The site on the head decoration protein poses a mixed chemical problem. Its strands and loops put nonpolar side chains close to charges of both signs, and a binder has to fit that patchwork while paying for any polar group it takes away from water.

Target sequence: MKMFEQIGEFTPDSLITSEDFSILKEGIGLKAGQGVLKRGSLIVKSEKAGYLAGTADIEGKIFGILTDDTDTGADAAGDNIPAVCYQTGNFNRAAVIVAEGATVDTYEDDMKAVSLFLRNVQKYE

Starting design, a 90-residue minibinder: GVTVNVLVQDPNGKFKFEDIDIPPPFPNPGIELIINIIIVITKGGPIIRVKAHKLGFPPPPSKKDAEKAIKKALKEAEKVAEKLIKELEQ

Structure prediction before any mutation:
């Protein structure tokens, strides 16, 4: 059986600023009901589920940065949605996403502690 | 190069993950492609998502070189996915 007969279009982006060394990745189940989480979303893990960093009333540890847009739906009663996150790397500060009302800079020290590094990227490119 | 990320989830919510780094099969070293494959095993069969991202740091590859790299990457990803599915069924 061919599992991969279709492939999506290439999507250029500026999230990863360099690939100096190996970028580690790992899977997580995203909590349902968070809508569409975009590539570049900072994910915290709380009680076996992934949440967008800055989600109200969620206290979790930095897990990683979401690799692909993932639709978690609107119904919080659903199963967790599998996704892949970068667990290390050099990331464009302007491309990392956190919840409305939060700022990515709040998480910078915690991100550094797990080898997620924020970089500033020149705008003219 | 091409990096393929394969994540498989079983019906109980357990995950298996493997990545594959594929060196470019051609002389243009500028291809940086990331292919993410997520497979959810359900009672109704597998649900498969595939997405590809092209990083723009080096100059883009020719269309032919990109297609060749993608074909190779998908062939290797299928082997890894079958391996991970078997491991979850144990």
């Amino acid at each position: 059986m061919k599992m991969f007969e279709q492939i999506g279009e290439f999507t250029p982006d500026s999230l990863i600023t360099s690939e100096d060394f190996s970028i580690l990745k790992e899977g997580i189940g995203l909590k349902a009901g968070q809508g569409v989480l975009k590539r570049g979303s900072l994910i915290v893990k709380s009680e076996k589920a992934g949440y967008l960093a800055g989600t109200a009333d969620i206290e979790g540890k930095i897990f990683g940065i979401l690799t692909d847009d993932t639709d978690t739906g609107a119904d919080a009663a659903g199963d967790n949605i599998p996704a892949v996150c970068y667990q290390t790397g050099n990331f464009n500060r302007a491309a990392v996403i956190v919840a409305e009302g939060a700022t990515v800079d709040t998480y910078e020290d915690d991100m550094k502690a797990v080898s997620l590094f924020l970089r500033n990227v020149q705008k003219y490119e | 190069g091409v990096t393929v990320n394969v994540l498989v989830q079983d019906p109980n919510g357990k995950f298996k993950f493997e990545d594959i780094d594929i060196p470019p099969p051609f002389p243009n070293p500028g291809i940086e492609l990331i292919i993410n494959i997520i497979i959810v095993i359900t009672k109704g069969g597998p649900i498969i998502r595939v997405k590809a991202h092209k990083l723009g740091f080096p100059p883009p590859p020719s269309k032919k070189d990109a297609e060749k790299a993608i074909k190779k990457a998908l062939k290797e990803a299928e082997k890894v996915a079958e391996k991970l599915i078997k491991e979850l069924e144990q």

All structures and binding effects here are computed, not measured, and would need checking at the bench. Each design modifies the current lead, initially the starting sequence, which the model cannot place reliably on the target.

## Design 1: A52W

A52W leaves predicted binding about where it was. In the fourth strand, binder Trp52 only grazes target Ile7, Gly8 and Asp68. A large ring generally pays off when it is buried, and such light contact probably offers too little. The starting sequence remains the lead.

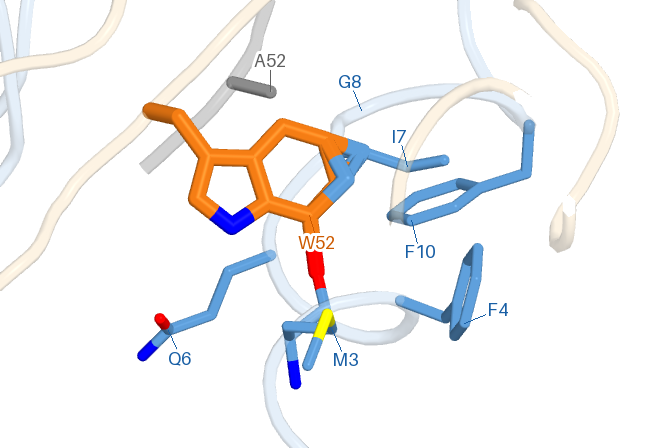
A52W near target Ile7, Gly8 and Phe10, with the old side chain gray, the new one orange and target residues blue. Only one of the repeated predictions is pictured each time, with dashes for its possible hydrogen bonds; some don't hold up in repeat predictions, and the text doesn't count them.

## Design 2: T3Y+D19E

The T3Y+D19E change helps modelled binding and becomes the current lead. Binder Glu19, in the second strand, forms a salt bridge with target Lys25, which binder Tyr3 in the first strand merely brushes. Glutamate's extra reach over aspartate is a plausible explanation, but neither change is tested alone.

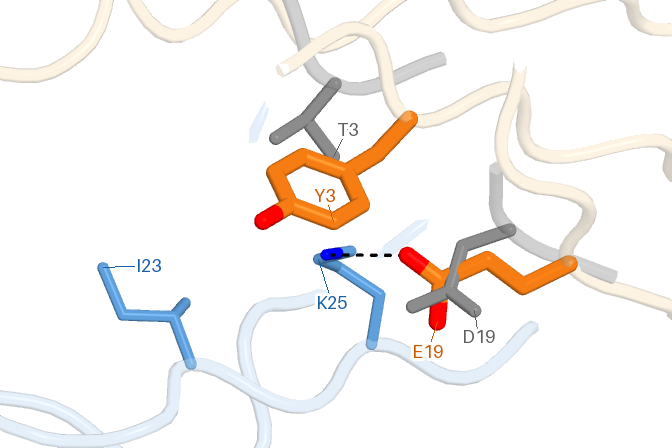
T3Y+D19E with target Ile23 and Lys25.

## Design 3: N5E

Per the model, N5E probably impairs recognition of the target. Binder Asn5, in the first strand, rests against target Lys25 and Val84; with glutamate there, the binder has no dependable placement. An acid near lysine looks attractive, but holding a charge against valine may cost more than it returns. The lead keeps Asn5.

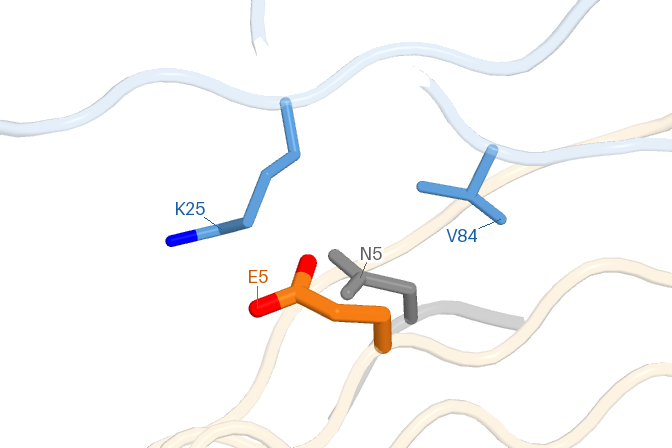
N5E with target Lys25 and Val84.

## Design 4: K54Q+A66V

From what the model says, K54Q+A66V likely has little effect on binding. Binder Gln54, in the fourth strand, sits more closely on target Phe10 than lysine did, while position 66 in the binder's helix loses its hold on that ring. Binder His53 also trades a hydrogen bond to the target Thr67 backbone for one to target Tyr86. These exchanges may cancel, and neither change is kept.

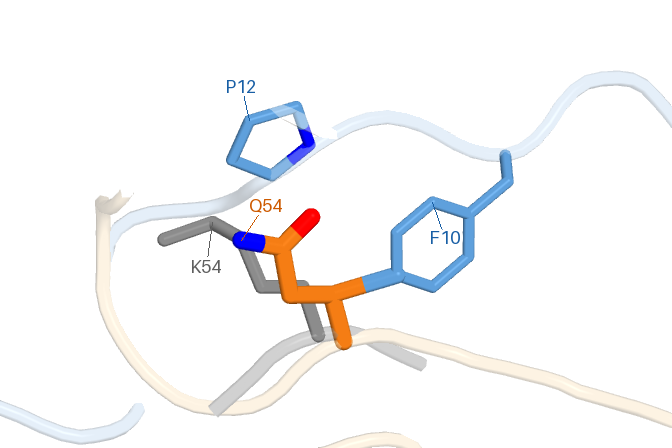
K54Q with target Phe10 and Pro12.

## Design 5: I34E

If the binder takes on I34E, its engagement with the target is predicted to improve. In the third strand, binder Ile34 lies against target Lys25 and Tyr86 but cannot pair with their polar ends. Glutamate keeps the tyrosine packing, hydrogen-bonds to that residue and forms salt bridges with target Lys25 and Arg39. An acid appears to suit this basic patch, and I34E joins the lead.

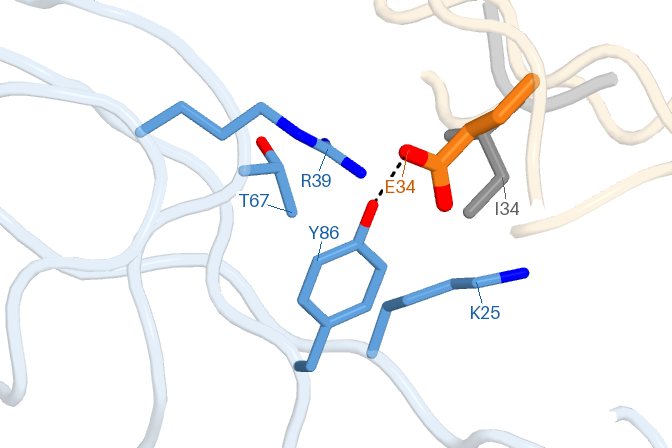
I34E among target Lys25, Arg39, Thr67 and Tyr86.

## Design 6: L7V

With L7V, predicted binding deteriorates relative to the current lead. Binder Leu7 extends from the first strand to cover target Gly27, Pro82, Ala83 and Val84, whereas valine only skims the glycine and valine. It is still hydrophobic but probably too short, so leucine stays.

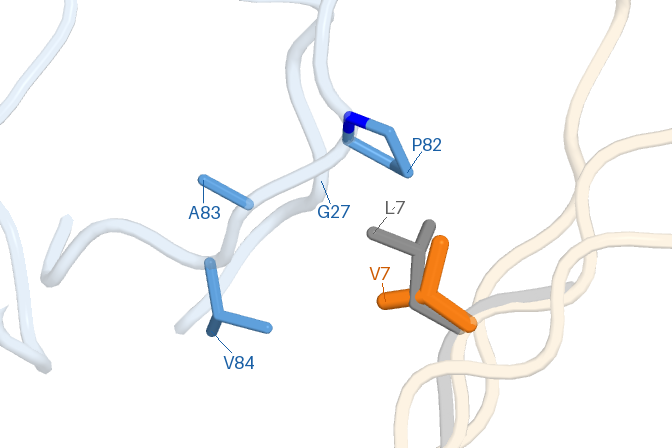
L7V facing target Gly27, Pro82, Ala83 and Val84.

## Design 7: V50S+H53L

The V50S+H53L change hurts modelled binding and is dropped. Binder His53 nestles against target Arg39 and Asp68, hydrogen-bonding to the latter and to the target Thr67 backbone. Leucine's side chain cannot make those bonds, and it meets target Ile7 as the binder shifts position. Binder Ser50 also loses valine's faint contact with target Gln6. Losing histidine is the likelier cause, though the pair does not isolate it.

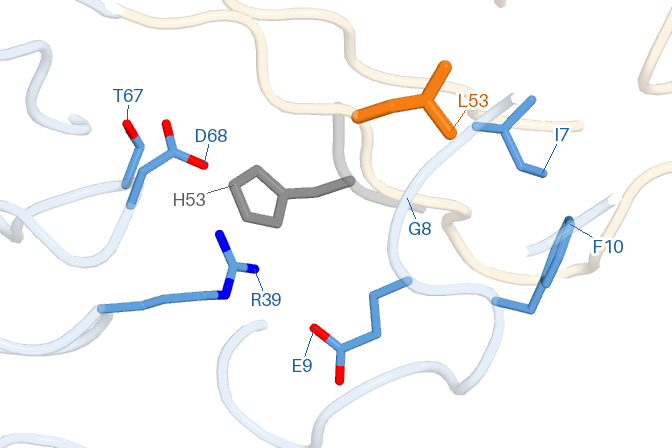
H53L with target Ile7, Arg39, Thr67 and Asp68.

## Design 8: R49K

According to the model, R49K probably weakens recognition. Neither side chain at this fourth-strand position holds a lasting contact with the target, and binder Ile70 even gains packing against target Ile7. The contacts do not explain the result. Arginine is retained.

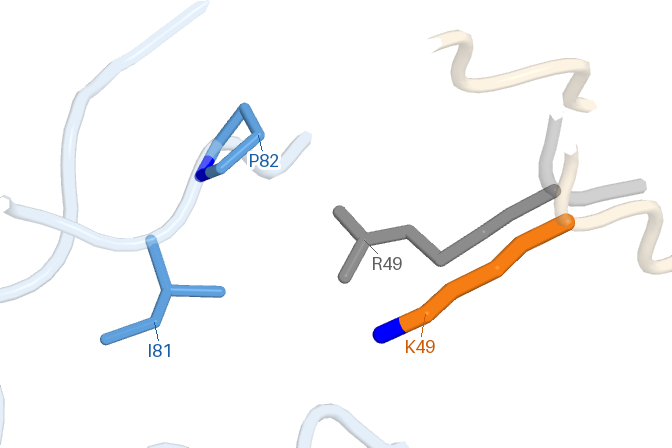
R49K with target Ile81 and Pro82.

## Design 9: F17K

The calculation suggests that F17K diminishes binding. Binder Phe17, in the second strand, lies across target Lys25, Glu26 and Val84. Lysine adds a salt bridge to target Glu26 and a hydrogen bond to the target Lys25 backbone, but gives up the valine contact, and binder Glu19 loses its salt bridge. The new polar contacts apparently fail to cover the losses, so the lead is unchanged.

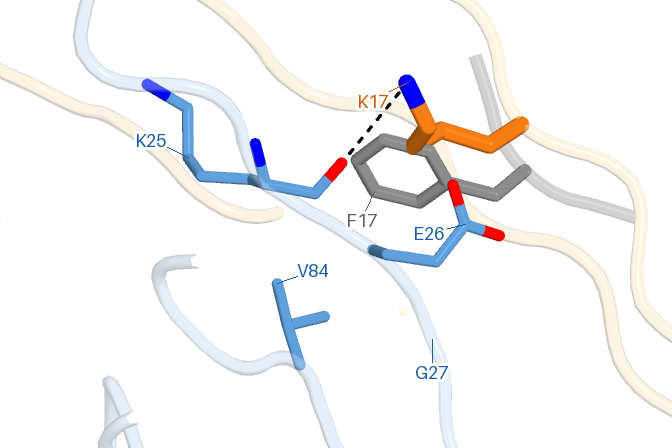
F17K beside target Lys25, Glu26 and Val84.

## Design 10: N36H+R49K

If the binder takes on N36H+R49K, its engagement is expected to be severely impaired. Binder Asn36, in the third strand, hydrogen-bonds to target Thr67 and Asp68. Histidine does too, while binder Lys49 has no stable partner, so the contacts leave the large drop unexplained. R49K alone costs less, which suggests that the bulkier histidine adds a penalty, at least in this pairing. Both are discarded.

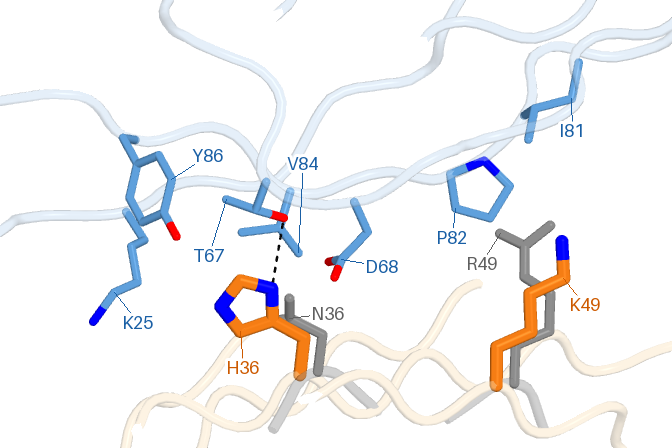
N36H+R49K with target Thr67, Asp68, Pro82 and Val84.

## Design 11: F17W

With F17W, predicted binding falls below that of the current lead. Binder Trp17 keeps phenylalanine's packing partners and adds a hydrogen bond to the target Lys25 backbone. However, the salt bridge from binder Glu19 to that lysine disappears again, perhaps because the larger ring disturbs its surroundings. Phenylalanine stays.

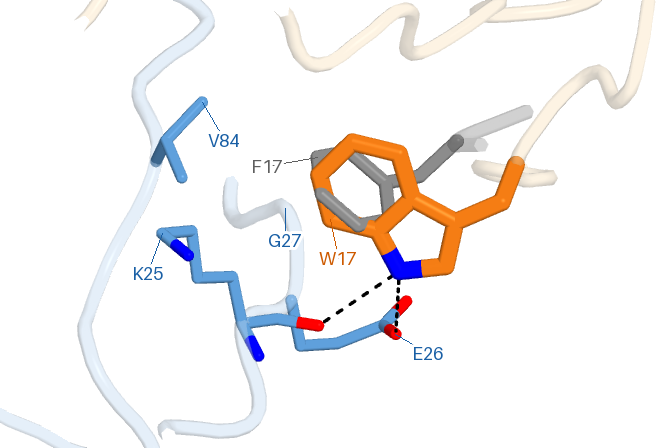
F17W beside target Lys25, Glu26 and Val84.

## Design 12: F15L

The F15L change helps computed binding and is carried forward. Binder Phe15, in the second strand, touches target Ile28, Gly29 and Pro82, while leucine keeps only the isoleucine. Elsewhere, binder Gln9 and Glu19 gain hydrogen bonds to the target backbone at Asn80 and Lys25, respectively. The smaller side chain may let its neighbours settle better.

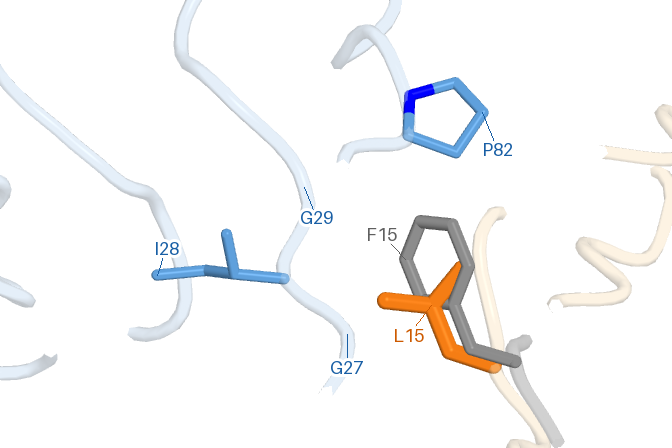
F15L near target Ile28, Gly29 and Pro82.

## Design 13: F17N+G56R

Per the model, F17N+G56R probably impairs recognition. Binder Asn17 hydrogen-bonds to the target Lys25 backbone but supplies none of the ring's packing. In a binder loop, Gly56 has a backbone hydrogen bond to the target's own Glu19, whereas arginine only brushes target Asp13 and Ser14. Either loss could matter, and neither change is kept.

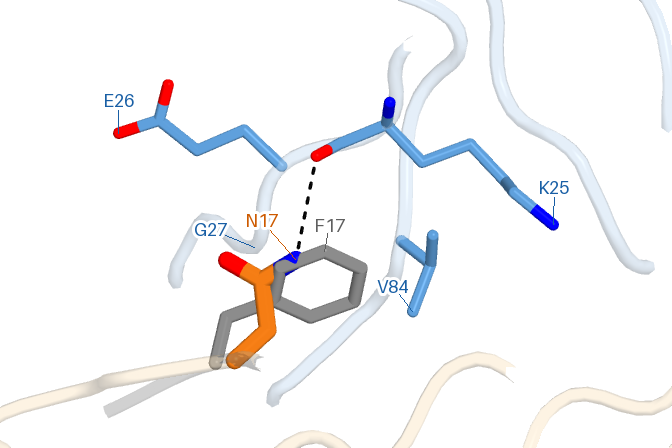
F17N beside target Lys25, Glu26 and Val84.

## Design 14: N36T

From what the model says, N36T likely makes little difference to binding. Binder Thr36 preserves asparagine's hydrogen bond to target Asp68 and its contact with target Val84, though the bond to target Thr67 goes. Another small polar residue seems acceptable here, but the lead keeps asparagine.

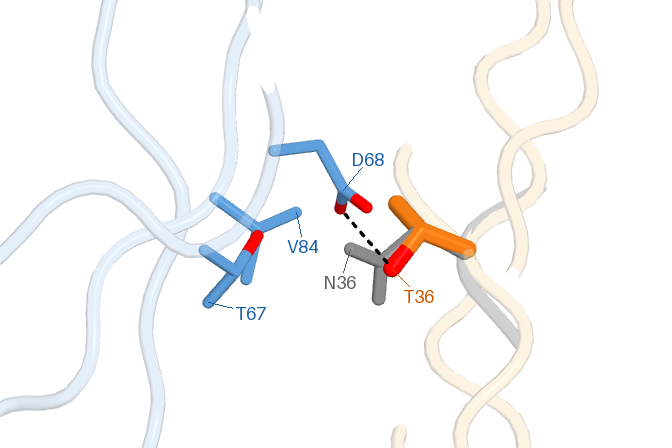
N36T with target Thr67, Asp68 and Val84.

## Design 15: F17D

Give the binder F17D and its modelled engagement is impaired. Binder Asp17 makes only glancing contact with target Lys25, Glu26 and Gly27, and no longer reaches target Val84. Lost packing is a likely cause, possibly compounded by repulsion from the target glutamate. The change is dropped.

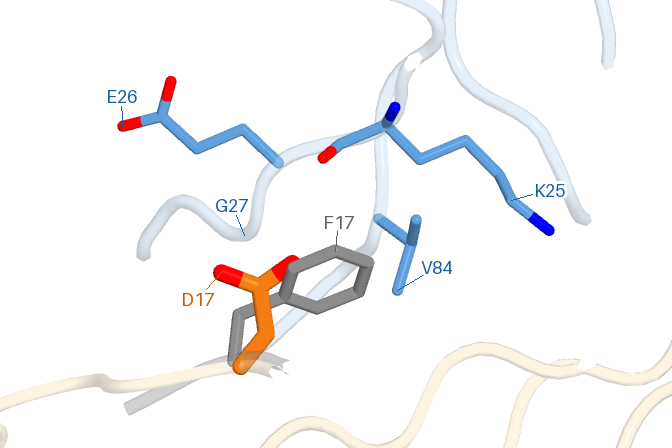
F17D beside target Lys25, Glu26, Gly27 and Val84.

## Design 16: P58G

With P58G, predicted binding improves, giving a new lead. Neither residue at this binder loop position makes sustained contact with the target. Elsewhere, binder Asn5 gains a hydrogen bond to target Lys25, while target Arg39 picks up a salt bridge from binder Glu34 and a hydrogen bond from binder His53. Replacing rigid proline with flexible glycine may let the strands seat better.

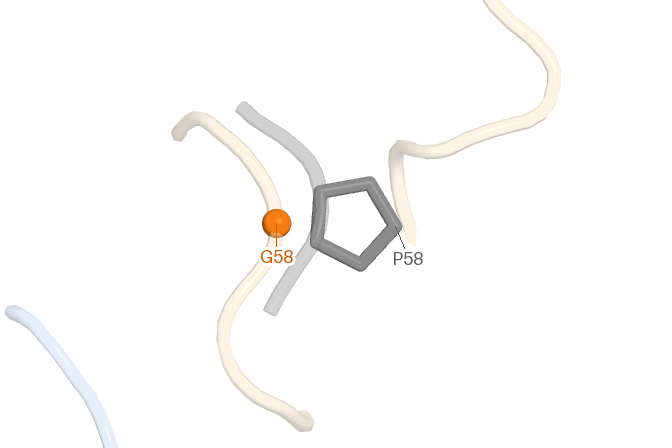
P58G, with no target residue close enough to be drawn.

## Design 17: K54Q+A66V

On this lead, the K54Q+A66V change is roughly neutral for predicted binding. Binder Lys54 lies against target Phe10, whereas glutamine only skims the target loop from Phe10 to Asp13. Binder Val66 keeps alanine's contact with the ring. This region seems tolerant of both changes, and the lead stands.

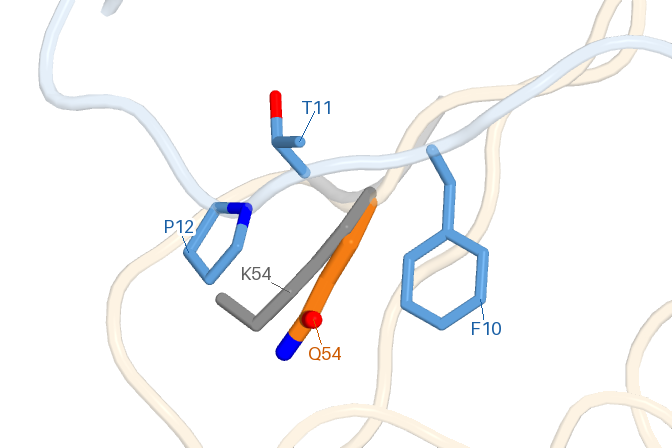
K54Q with target Phe10, Thr11 and Pro12.

## Design 18: K54Q

Per the model, K54Q alone probably leaves recognition intact. Glutamine rests on target Phe10 as lysine does, suggesting that the charge is dispensable. New backbone hydrogen bonds, from binder Val50 to target Gln6 and binder Gly56 to target Asp13, bring no clear benefit. Lysine stays.

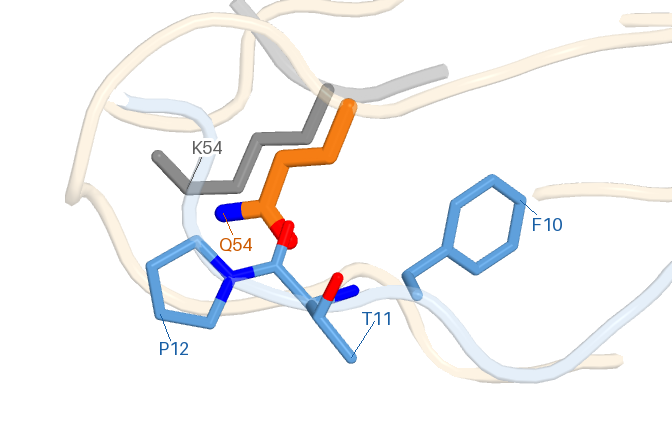
K54Q near target Phe10, Thr11 and Pro12.

## What the predictions favor

The best design overall carries T3Y+F15L+D19E+I34E+P58G. Its predicted binding is far better than that of the start, and its interface is modelled with confidence.

Final sequence: GVYVNVLVQDPNGKLKFEEIDIPPPFPNPGIELEINIIIVITKGGPIIRVKAHKLGFGPPPSKKDAEKAIKKALKEAEKVAEKLIKELEQ

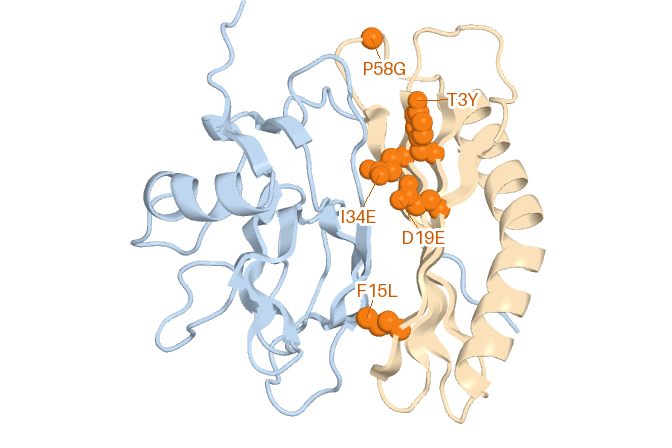
The final complex, with the target pale blue, the binder pale orange and side chains that differ from the start as orange spheres.

The predictions favor well-placed acids at the target's basic patch: binder Glu34 between target Lys25, Arg39 and Tyr86, and binder Glu19 (tested only with Tyr3) beside that lysine. Nearby on the binder, they favor neutral Asn5, a small polar residue such as asparagine or threonine at 36, and probably a hydrogen-bonding histidine at 53.

Nonpolar positions need the appropriate size. Binder Leu7 spans the target surface around Pro82 and Val84, binder Leu15 meets target Ile28, and phenylalanine at binder position 17 outperforms every alternative tried. The binder's fourth strand and helix cover target Phe4, Ile7 and Phe10, with some latitude at binder positions 54 and 66. Binder Gly58 and Arg49 are also preferred, the latter pairing with target Glu5 in the final model.

On the binder, the predictions argue against an acid at 5, a shorter side chain at 7, a charge or larger ring at 17, and lysine at 49, especially alongside histidine at 36. They also caution against gaining a hydrogen bond at position 17 at the expense of its packing or the neighbouring salt bridge.